The target is ADP-ribose pyrophosphatase.

Target sequence: MRRSPSLAVDIIILIGNKLVLIKRENEPFKDCFAIPGGFVEYGETVETAAIREAKEETGLDVKNLSFFRVYSDPDRDPRGHTISIVFNGEGKGIPKAGDDARELYLFDLDKIPDNLAFDHNKIIQDFFEKYKVG

Starting antibody Fv, numbered sequentially along each chain: VH: QVQLVQSGAEVKKPGSSVKVSCKASGYTFTKLIVHWVRQAPGQGLEWMGVIWNPLRYTDYNQRFKGRVTITADESTSTAYMELSSLRSEDTAVYYCARRYNPDHELGYWGQGTLVTVSS VL: DIVMTQTPLSLSVTPGQPASISCRSSRSYVDDYGNDLPHWYLQKPGQSPQLLIYKGPPNNIGVPDRFSGSGSGTDFTLKISRVEAEDVGVYYCSQRDNSAYTFGQGTKLEIK

A model of the two together, with the target as the first chain:
Amino acid sequence: MRRSPSLAVDIIILIGNKLVLIKRENEPFKDCFAIPGGFVEYGETVETAAIREAKEETGLDVKNLSFFRVYSDPDRDPRGHTISIVFNGEGKGIPKAGDDARELYLFDLDKIPDNLAFDHNKIIQDFFEKYKVG
Amino acid sequence: QVQLVQSGAEVKKPGSSVKVSCKASGYTFTKLIVHWVRQAPGQGLEWMGVIWNPLRYTDYNQRFKGRVTITADESTSTAYMELSSLRSEDTAVYYCARRYNPDHELGYWGQGTLVTVSS
Amino acid sequence: DIVMTQTPLSLSVTPGQPASISCRSSRSYVDDYGNDLPHWYLQKPGQSPQLLIYKGPPNNIGVPDRFSGSGSGTDFTLKISRVEAEDVGVYYCSQRDNSAYTFGQGTKLEIK
């Protein structure tokens, strides 16, 4: 048996000019904000996982799903060696928090909180640097 | 070669505090992620907590919550464990440890620091 | 609370003979992908604990082939096919939950 890192997806979801974040309900990073996401299930593509996790955690359908970047630092997740494949897209529908989220928030892009889980501060900063100011 | 070097043995009175240091050295130790484990005389290993400094994350064994504070100083590659309100039951060897690589097993251990709590 | 229970707590073995140490967890130990066995540690007399890897990464950190691990669910076993004098010490099984570790109470291995 060959051991491998876990695979996760995270989805940078925008509704207009607002970023969708969840507030984590459980450890690790309880009460911190996070990009919606989760582990890839056996037998699904990473794109399917991204759409599924976005719906499960936020209630939103994601349109124009686009790959952004892979985040693979072995120490980015205290739960274990986890690679995140990050997507971005446009959120459609009425947001509502999923089962493992305490609350769901929409933030103006100039008011993103500092207390983000995992490496999500870096992910969001990298995204806006690439797509907002050259 | 990776090394975790701890501060020397200490003798403390009940009710006081102790602060044990753990300096990481070796190749690139830019990520200060340090676990603390103690072992009372003749007893087994007991996990106390961890600092995951790059993520600004700490986690503690609830048995010690309120008495243990784990901190880090990246400029000196040193982690610290402070245990307050010491009791005779806190007499133990205190180890710092780090995972071997991304596999999350504790592969690197300090030499241990004996803390004796006596009146 | 997760409890790791080891049996036996003490073991006396003639050199060259096999040894077996059992570890039972109070809850199932499987990650989201069905991986991970308990980790095993050896503490030789007067020394710090050392990681003793028998399967999965990083089980290739120089552990002799005579050490092997097996099990599933909540029941796990460490086997030493031929005990040597250098194997003396206390063996601990360990389970990880996120960043936290739980250790068994230890099994002392002695040479007859």

Every structure and every effect on binding described here comes from computation, and none has been measured.

Is the mutant with VH Y57N and D103N and VL N35S and N98T an improvement on the starting design, our initial template? No, it is predicted to be a large step backward. In the template, VH Y57 lies against the target's P28, F29 and P78, and VL N98 rests on target R79. VH D103 only grazes the target, and VL N35 makes no lasting contact. The mutant cannot be placed reliably. Losing the tyrosine ring is a plausible cause, though no substitution is tested alone.

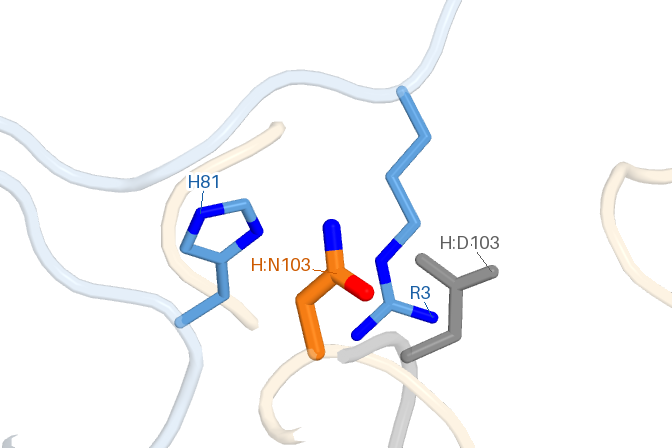
VH D103N is overlaid on the template's pose near target R3 and H81, with the old side chain gray, the new one orange and the target's residues blue. These views use one predicted model apiece and draw its polar contacts as dashes; the text follows the consensus of the predictions, so the two can differ.

With VH L55E, Y57L and P102K and VL R96Y, is binding tightened or loosened? Greatly loosened, by the look of the prediction, which settles on no clear pose. All four original residues touch the target: VH L55 at F29, R76 and F118, VH Y57 at P28, F29 and P78, VH P102 at P74 and H81, and VL R96 at the backbone of R79. Putting charges where leucine and proline pack is probably costly, but the blame cannot be divided.

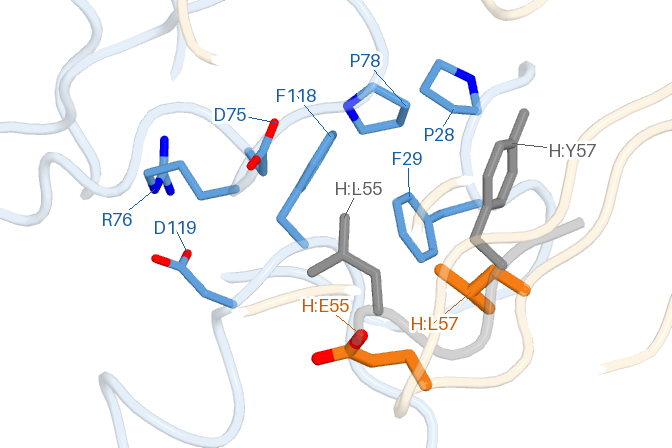
VH L55E and Y57L are overlaid on the template's pose beside target P28, F29, R76, P78 and F118.

What should we expect from VH Y57F with VH R98A? Binding is likely to be severely impaired, and again no dependable pose emerges. Phenylalanine keeps the ring and gives up only the hydroxyl, while VH R98 merely brushes target D75. The contacts do not explain so large a drop. The hydroxyl may matter, or the arginine may support the shape of CDR-H3.

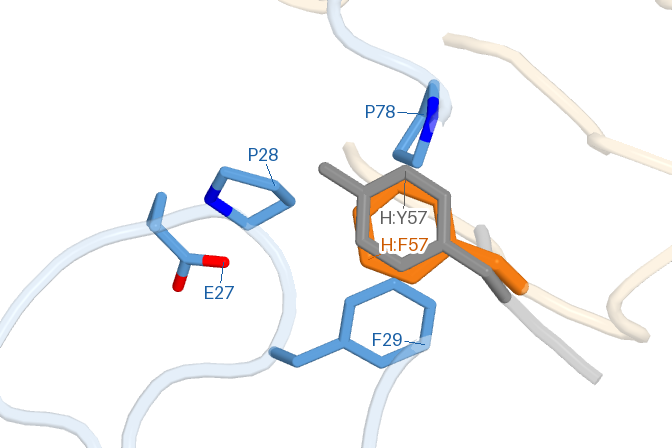
VH Y57F is shown with target E27, P28, F29 and P78.

Does the VL Y33S mutant hold the target as well as before? Yes, about as well, according to the prediction. The tyrosine lies against target S6, whereas serine just reaches target M1. The ring therefore seems dispensable in this setting. With nothing gained, the template stays.

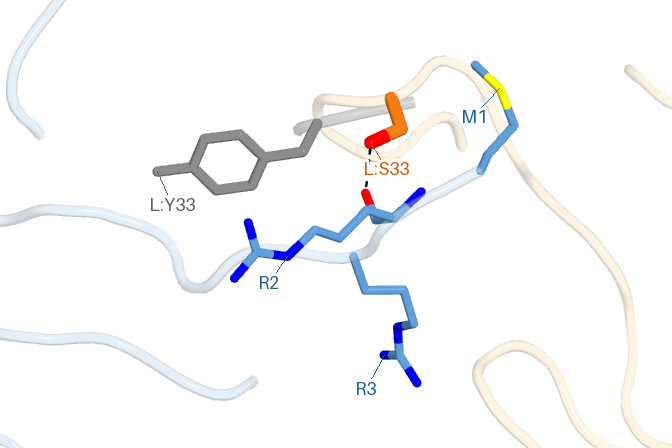
VL Y33S is shown near target M1, R2 and R3, with the old binder overlaid on the new pose.

True or false: VH H104T with VL D32R makes a weaker binder. False, it is predicted to be stronger. VH H104 sits against target G80 and hydrogen-bonds to the backbone of H81, and threonine gives up both roles. VL R32 takes them over, leaving the aspartate's contact with target F39 and also hydrogen-bonding to target S6 and T82. Arginine's reach and hydrogen-bond donors plausibly suit this polar patch.

Elsewhere, VH Y57 gains a hydrogen bond to target E27, VH R99 gains one to the backbone of target P78, and VH P102 meets target G80. The credit belongs to the pair, and this mutant becomes the template.

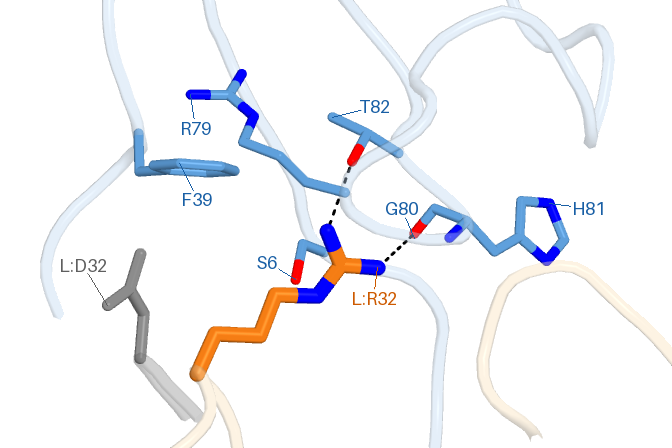
VL D32R is shown among target S6, F39, G80, H81 and T82.

How would you describe the impact of VH W52F with VL Y33F, N35D and S99V? Positive, most likely. VH F52 stays against target P78, though it lacks tryptophan's hydrogen bond to the backbone of target D75. VL V99 and VH L55 now touch that proline too. VL F33 trades the hydrogen bond that tyrosine makes in this template, to the backbone of target S4, for packing against target R3. VL D35 turns a glancing contact with R3 into a salt bridge.

Nonpolar cover for the proline and an opposite charge for the arginine may together outweigh the lost hydrogen bonds. All four substitutions enter the template.

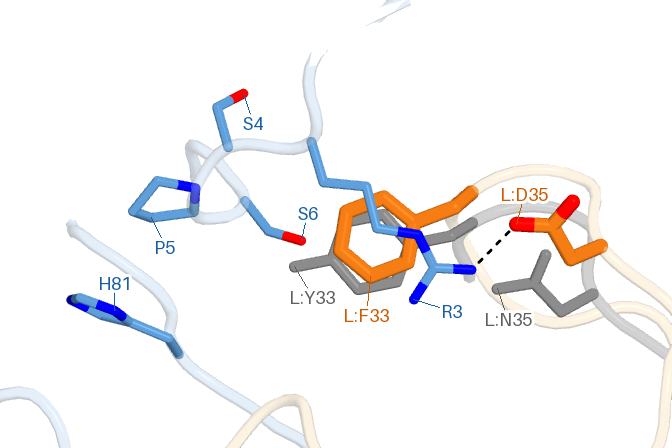
VL Y33F and N35D are shown near target R3, S4 and S6.

Does VH L55F improve on the template? No, the prediction makes it a step backward. Like leucine, phenylalanine touches target F29, R76 and F118, but it loses P78 and meets D119 instead. VH K31 also loses its salt bridge with target D75. The larger, flatter side chain seems to fit this site less well, even though it is still hydrophobic.

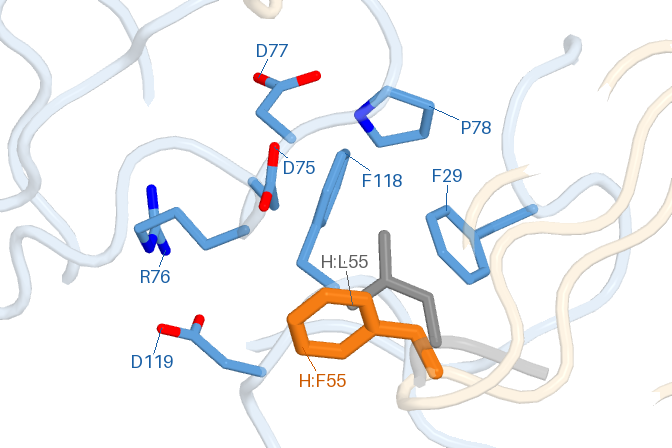
VH L55F is shown with target F29, R76, P78, F118 and D119.

Do VL F33W and N98Y tighten or loosen binding? They are predicted to loosen it considerably. VL W33 lies against target R3 as phenylalanine does, and VL Y98 extends beyond target R79 to E27 and P28. VH R98 and P102 gain contacts with target D75, while VH K31 loses its salt bridge there. Perhaps more telling, VH R99 and VL R96 lose their hydrogen bonds to the backbone of target P78 and R79. The added bulk may disturb the grip on this loop.

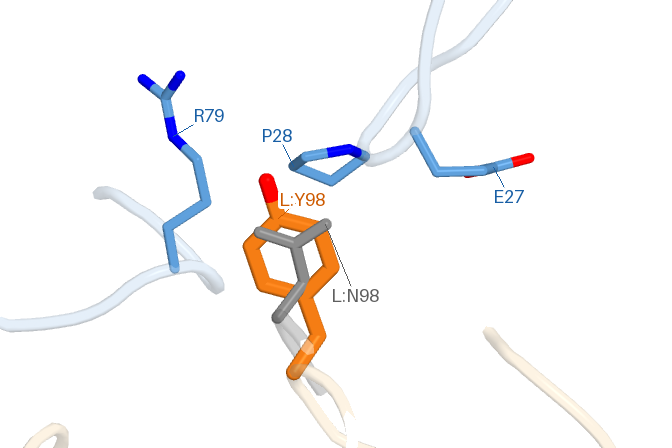
VL N98Y is shown beside target E27, P28 and R79.

What is the expected outcome of VH D103Y? Binding is likely to be far poorer than the template's. The aspartate, peripheral in the starting design, now nestles against target G80 and H81 and hydrogen-bonds to the H81 backbone. With tyrosine there is no trustworthy pose. This substitution stands alone, so the position clearly matters to the prediction, perhaps because a large ring cannot approach the backbone in the same way.

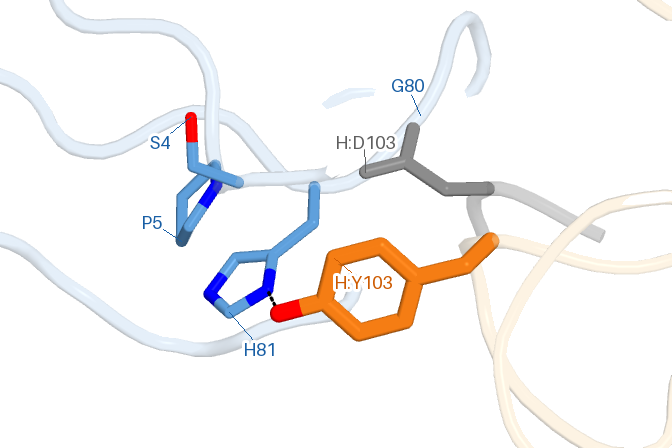
VH D103Y is shown near target S4, P5, G80 and H81.

Does the mutant with VH Y57K and VL G56L keep its hold on the target? No, it is predicted to hold on much less well, and its placement is uncertain. Lysine could in principle pair with target E27, but it offers no flat face for target P28, F29 and P78. VL G56 only skims target R3, although replacing a glycine can strain a loop. Either substitution could be responsible.

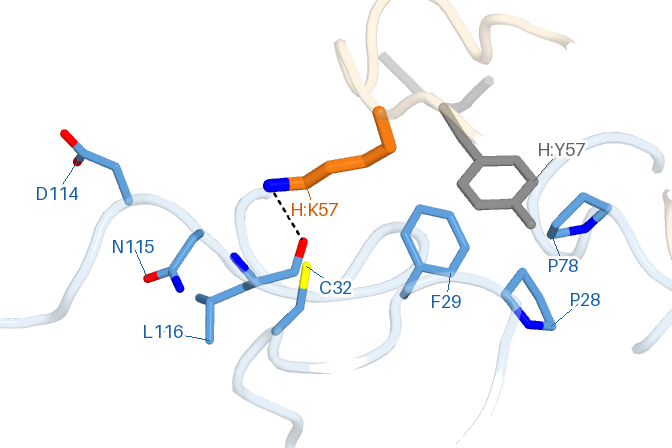
VH Y57K is shown with target P28, F29 and P78.

True or false: VH R98Q and R99F with VL D31S and N98S weaken binding. True, in the prediction. VH F99 cannot supply arginine's hydrogen bond to the backbone of target P78, and VL S31 loses the aspartate's salt bridge with target R3. VL S98 hardly reaches target R79, and VH Q98 gives up a faint contact with target D75. The pose shifts, bringing VL R32 and F33 onto target F39 and taking VH P102 off target G80 and H81. The new packing apparently does not make up for the losses.

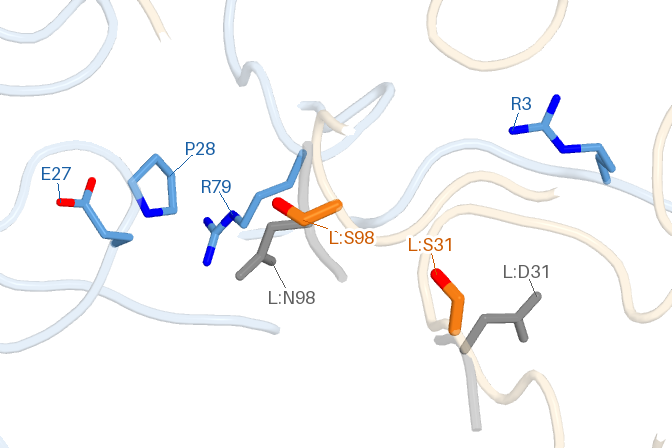
VL N98S and D31S are shown with target R3, E27, P28 and R79.

What impact would you expect from VH F52N with VH R99I? Strongly negative, most likely. Both substitutions loosen contact with target P78: asparagine scarcely touches the proline that phenylalanine covers, and isoleucine cannot form arginine's hydrogen bond to its backbone. VH P102 and D103 also lose target G80. VH D103 and E105 gain salt bridges with target R3, but charge pairing there seems a poor exchange for a close fit to the loop.

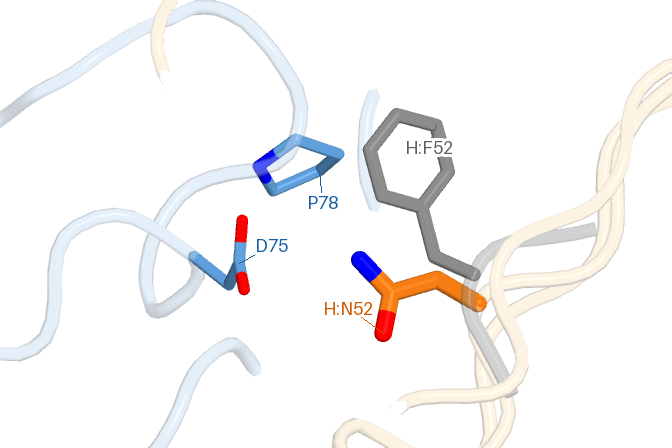
VH F52N is shown beside target D75 and P78.

Is VL R96K an improvement on the template? No, it is a predicted step backward. Arginine hydrogen-bonds to the backbone of target R79, while lysine finds no stable contact, and VL N98 loses its packing against R79 as well. The charge is unchanged, which suggests that the position depends on the reach and geometry of the guanidinium group.

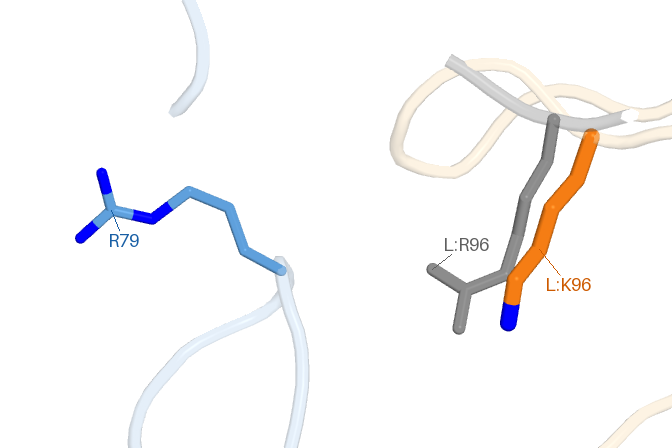
VL R96K is shown with target R79.

With VH L55N and R99Y, is binding tighter or looser? Looser, by the look of the model. VH N55 keeps target F29 and hydrogen-bonds to the backbone of target L116 and F118, but abandons leucine's packing against R76, P78 and F118. VH Y99 loses the hydrogen bond to the P78 backbone. Among other rearrangements, VH Y57 leaves target P78 and VL R96 releases the backbone of target R79. New hydrogen bonds to the side apparently cannot replace the hold on this loop.

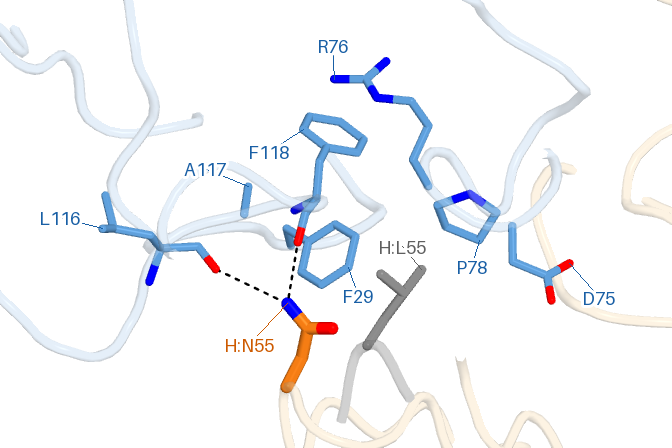
VH L55N is shown among target F29, R76, P78, L116 and F118.

What outcome should we expect from VH P54H? Binding is likely improved. The proline has no consistent contact with the target, whereas histidine lies against target D75 and hydrogen-bonds to its backbone, as VH W52 does in the starting design. VH K31 loses its salt bridge with D75, so that loss alone need not explain the earlier setbacks that share it. An idle position now engages the target, and this mutant becomes the template.

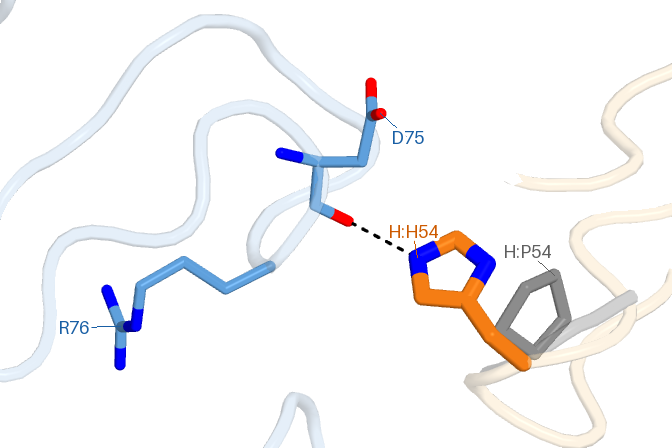
VH P54H is shown beside target D75 and R76.

Does the mutant with VH P102E and D103Y and VL N60A and N98Q bind as well as the template? No, it is predicted to hold on less well. VH P102 and D103 together cover target P74, G80 and H81, but their replacements only brush target R3. VL Q98 keeps target R79 while losing asparagine's contact with P28 and its hydrogen bond to the E27 backbone. VL position 60 stays off the interface. The pose shifts, VL R32 and F33 meet target F39, and VH R99 and VL D31 lose their bonds to target P78 and R3. Dislodging CDR-H3 is a plausible cause.

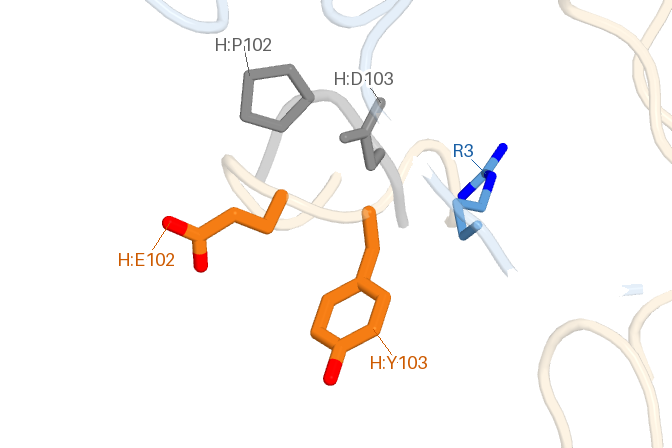
VH P102E and D103Y are shown near target R3, with the old binder overlaid on the new pose.

True or false: VH D103Y with VL N98Q makes a weaker binder. True, and the predicted loss is large. VH Y103 lies against target S4, P5 and H81, without the aspartate's G80 contact or its hydrogen bond to the H81 backbone. VL R32 loses those same interactions, and VL Q98 again retains only target R79. This agrees with the result for VH D103Y alone. The contacts do not explain why the pair fares worse than the previous mutant, which includes it.

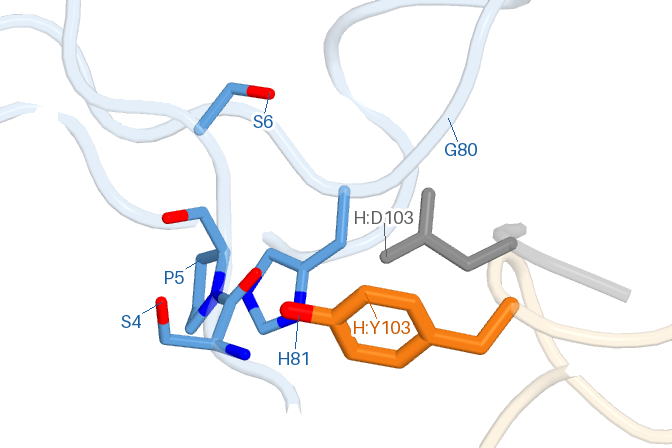
VH D103Y is shown with target S4, P5, G80 and H81.

The best design overall is the VH P54H mutant, which also carries VH W52F and H104T and VL D32R, Y33F, N35D and S99V. It has a confidently modelled interface and is predicted to bind far better than the starting design.

Final sequence: VH: QVQLVQSGAEVKKPGSSVKVSCKASGYTFTKLIVHWVRQAPGQGLEWMGVIFNHLRYTDYNQRFKGRVTITADESTSTAYMELSSLRSEDTAVYYCARRYNPDTELGYWGQGTLVTVSS VL: DIVMTQTPLSLSVTPGQPASISCRSSRSYVDRFGDDLPHWYLQKPGQSPQLLIYKGPPNNIGVPDRFSGSGSGTDFTLKISRVEAEDVGVYYCSQRDNVAYTFGQGTKLEIK

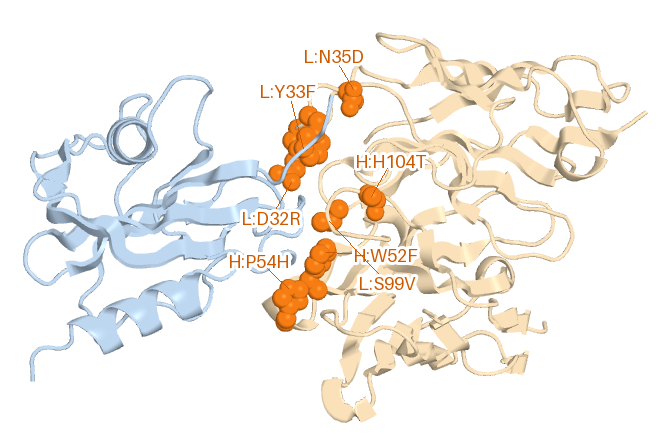
The final complex is shown with the target pale blue, the binder pale orange and the side chains that differ from the start as orange spheres.

The predictions favor a binder that closely grips the target's loop from D73 to H81. Around target P78 they favor nonpolar packing from VH F52, L55 and Y57 and VL V99. Leucine at VH 55 and tyrosine at VH 57 also reach target F29. Every mutant lacking that tyrosine fares badly, although each carries other substitutions.

The loop's backbone calls for well-placed hydrogen-bonding groups: VH H54 for target D75, VH R99 for P78, VL R96 for R79, and VH D103 and VL R32 for H81. Compact VH P102 fits alongside, and VL N98 spans target E27, P28 and R79. At the edges, the favored designs offer VH K31 to target D73, and the acidic VL D31 and D35 and aromatic VL F33 to target R3.

The predictions argue against phenylalanine at VH 55, tyrosine at VH 103 and lysine at VL 96, each of which is unfavorable on its own. More broadly, they disfavor substitutions that gain contacts at the periphery while giving up the packing and backbone hydrogen bonds from target P78 to H81.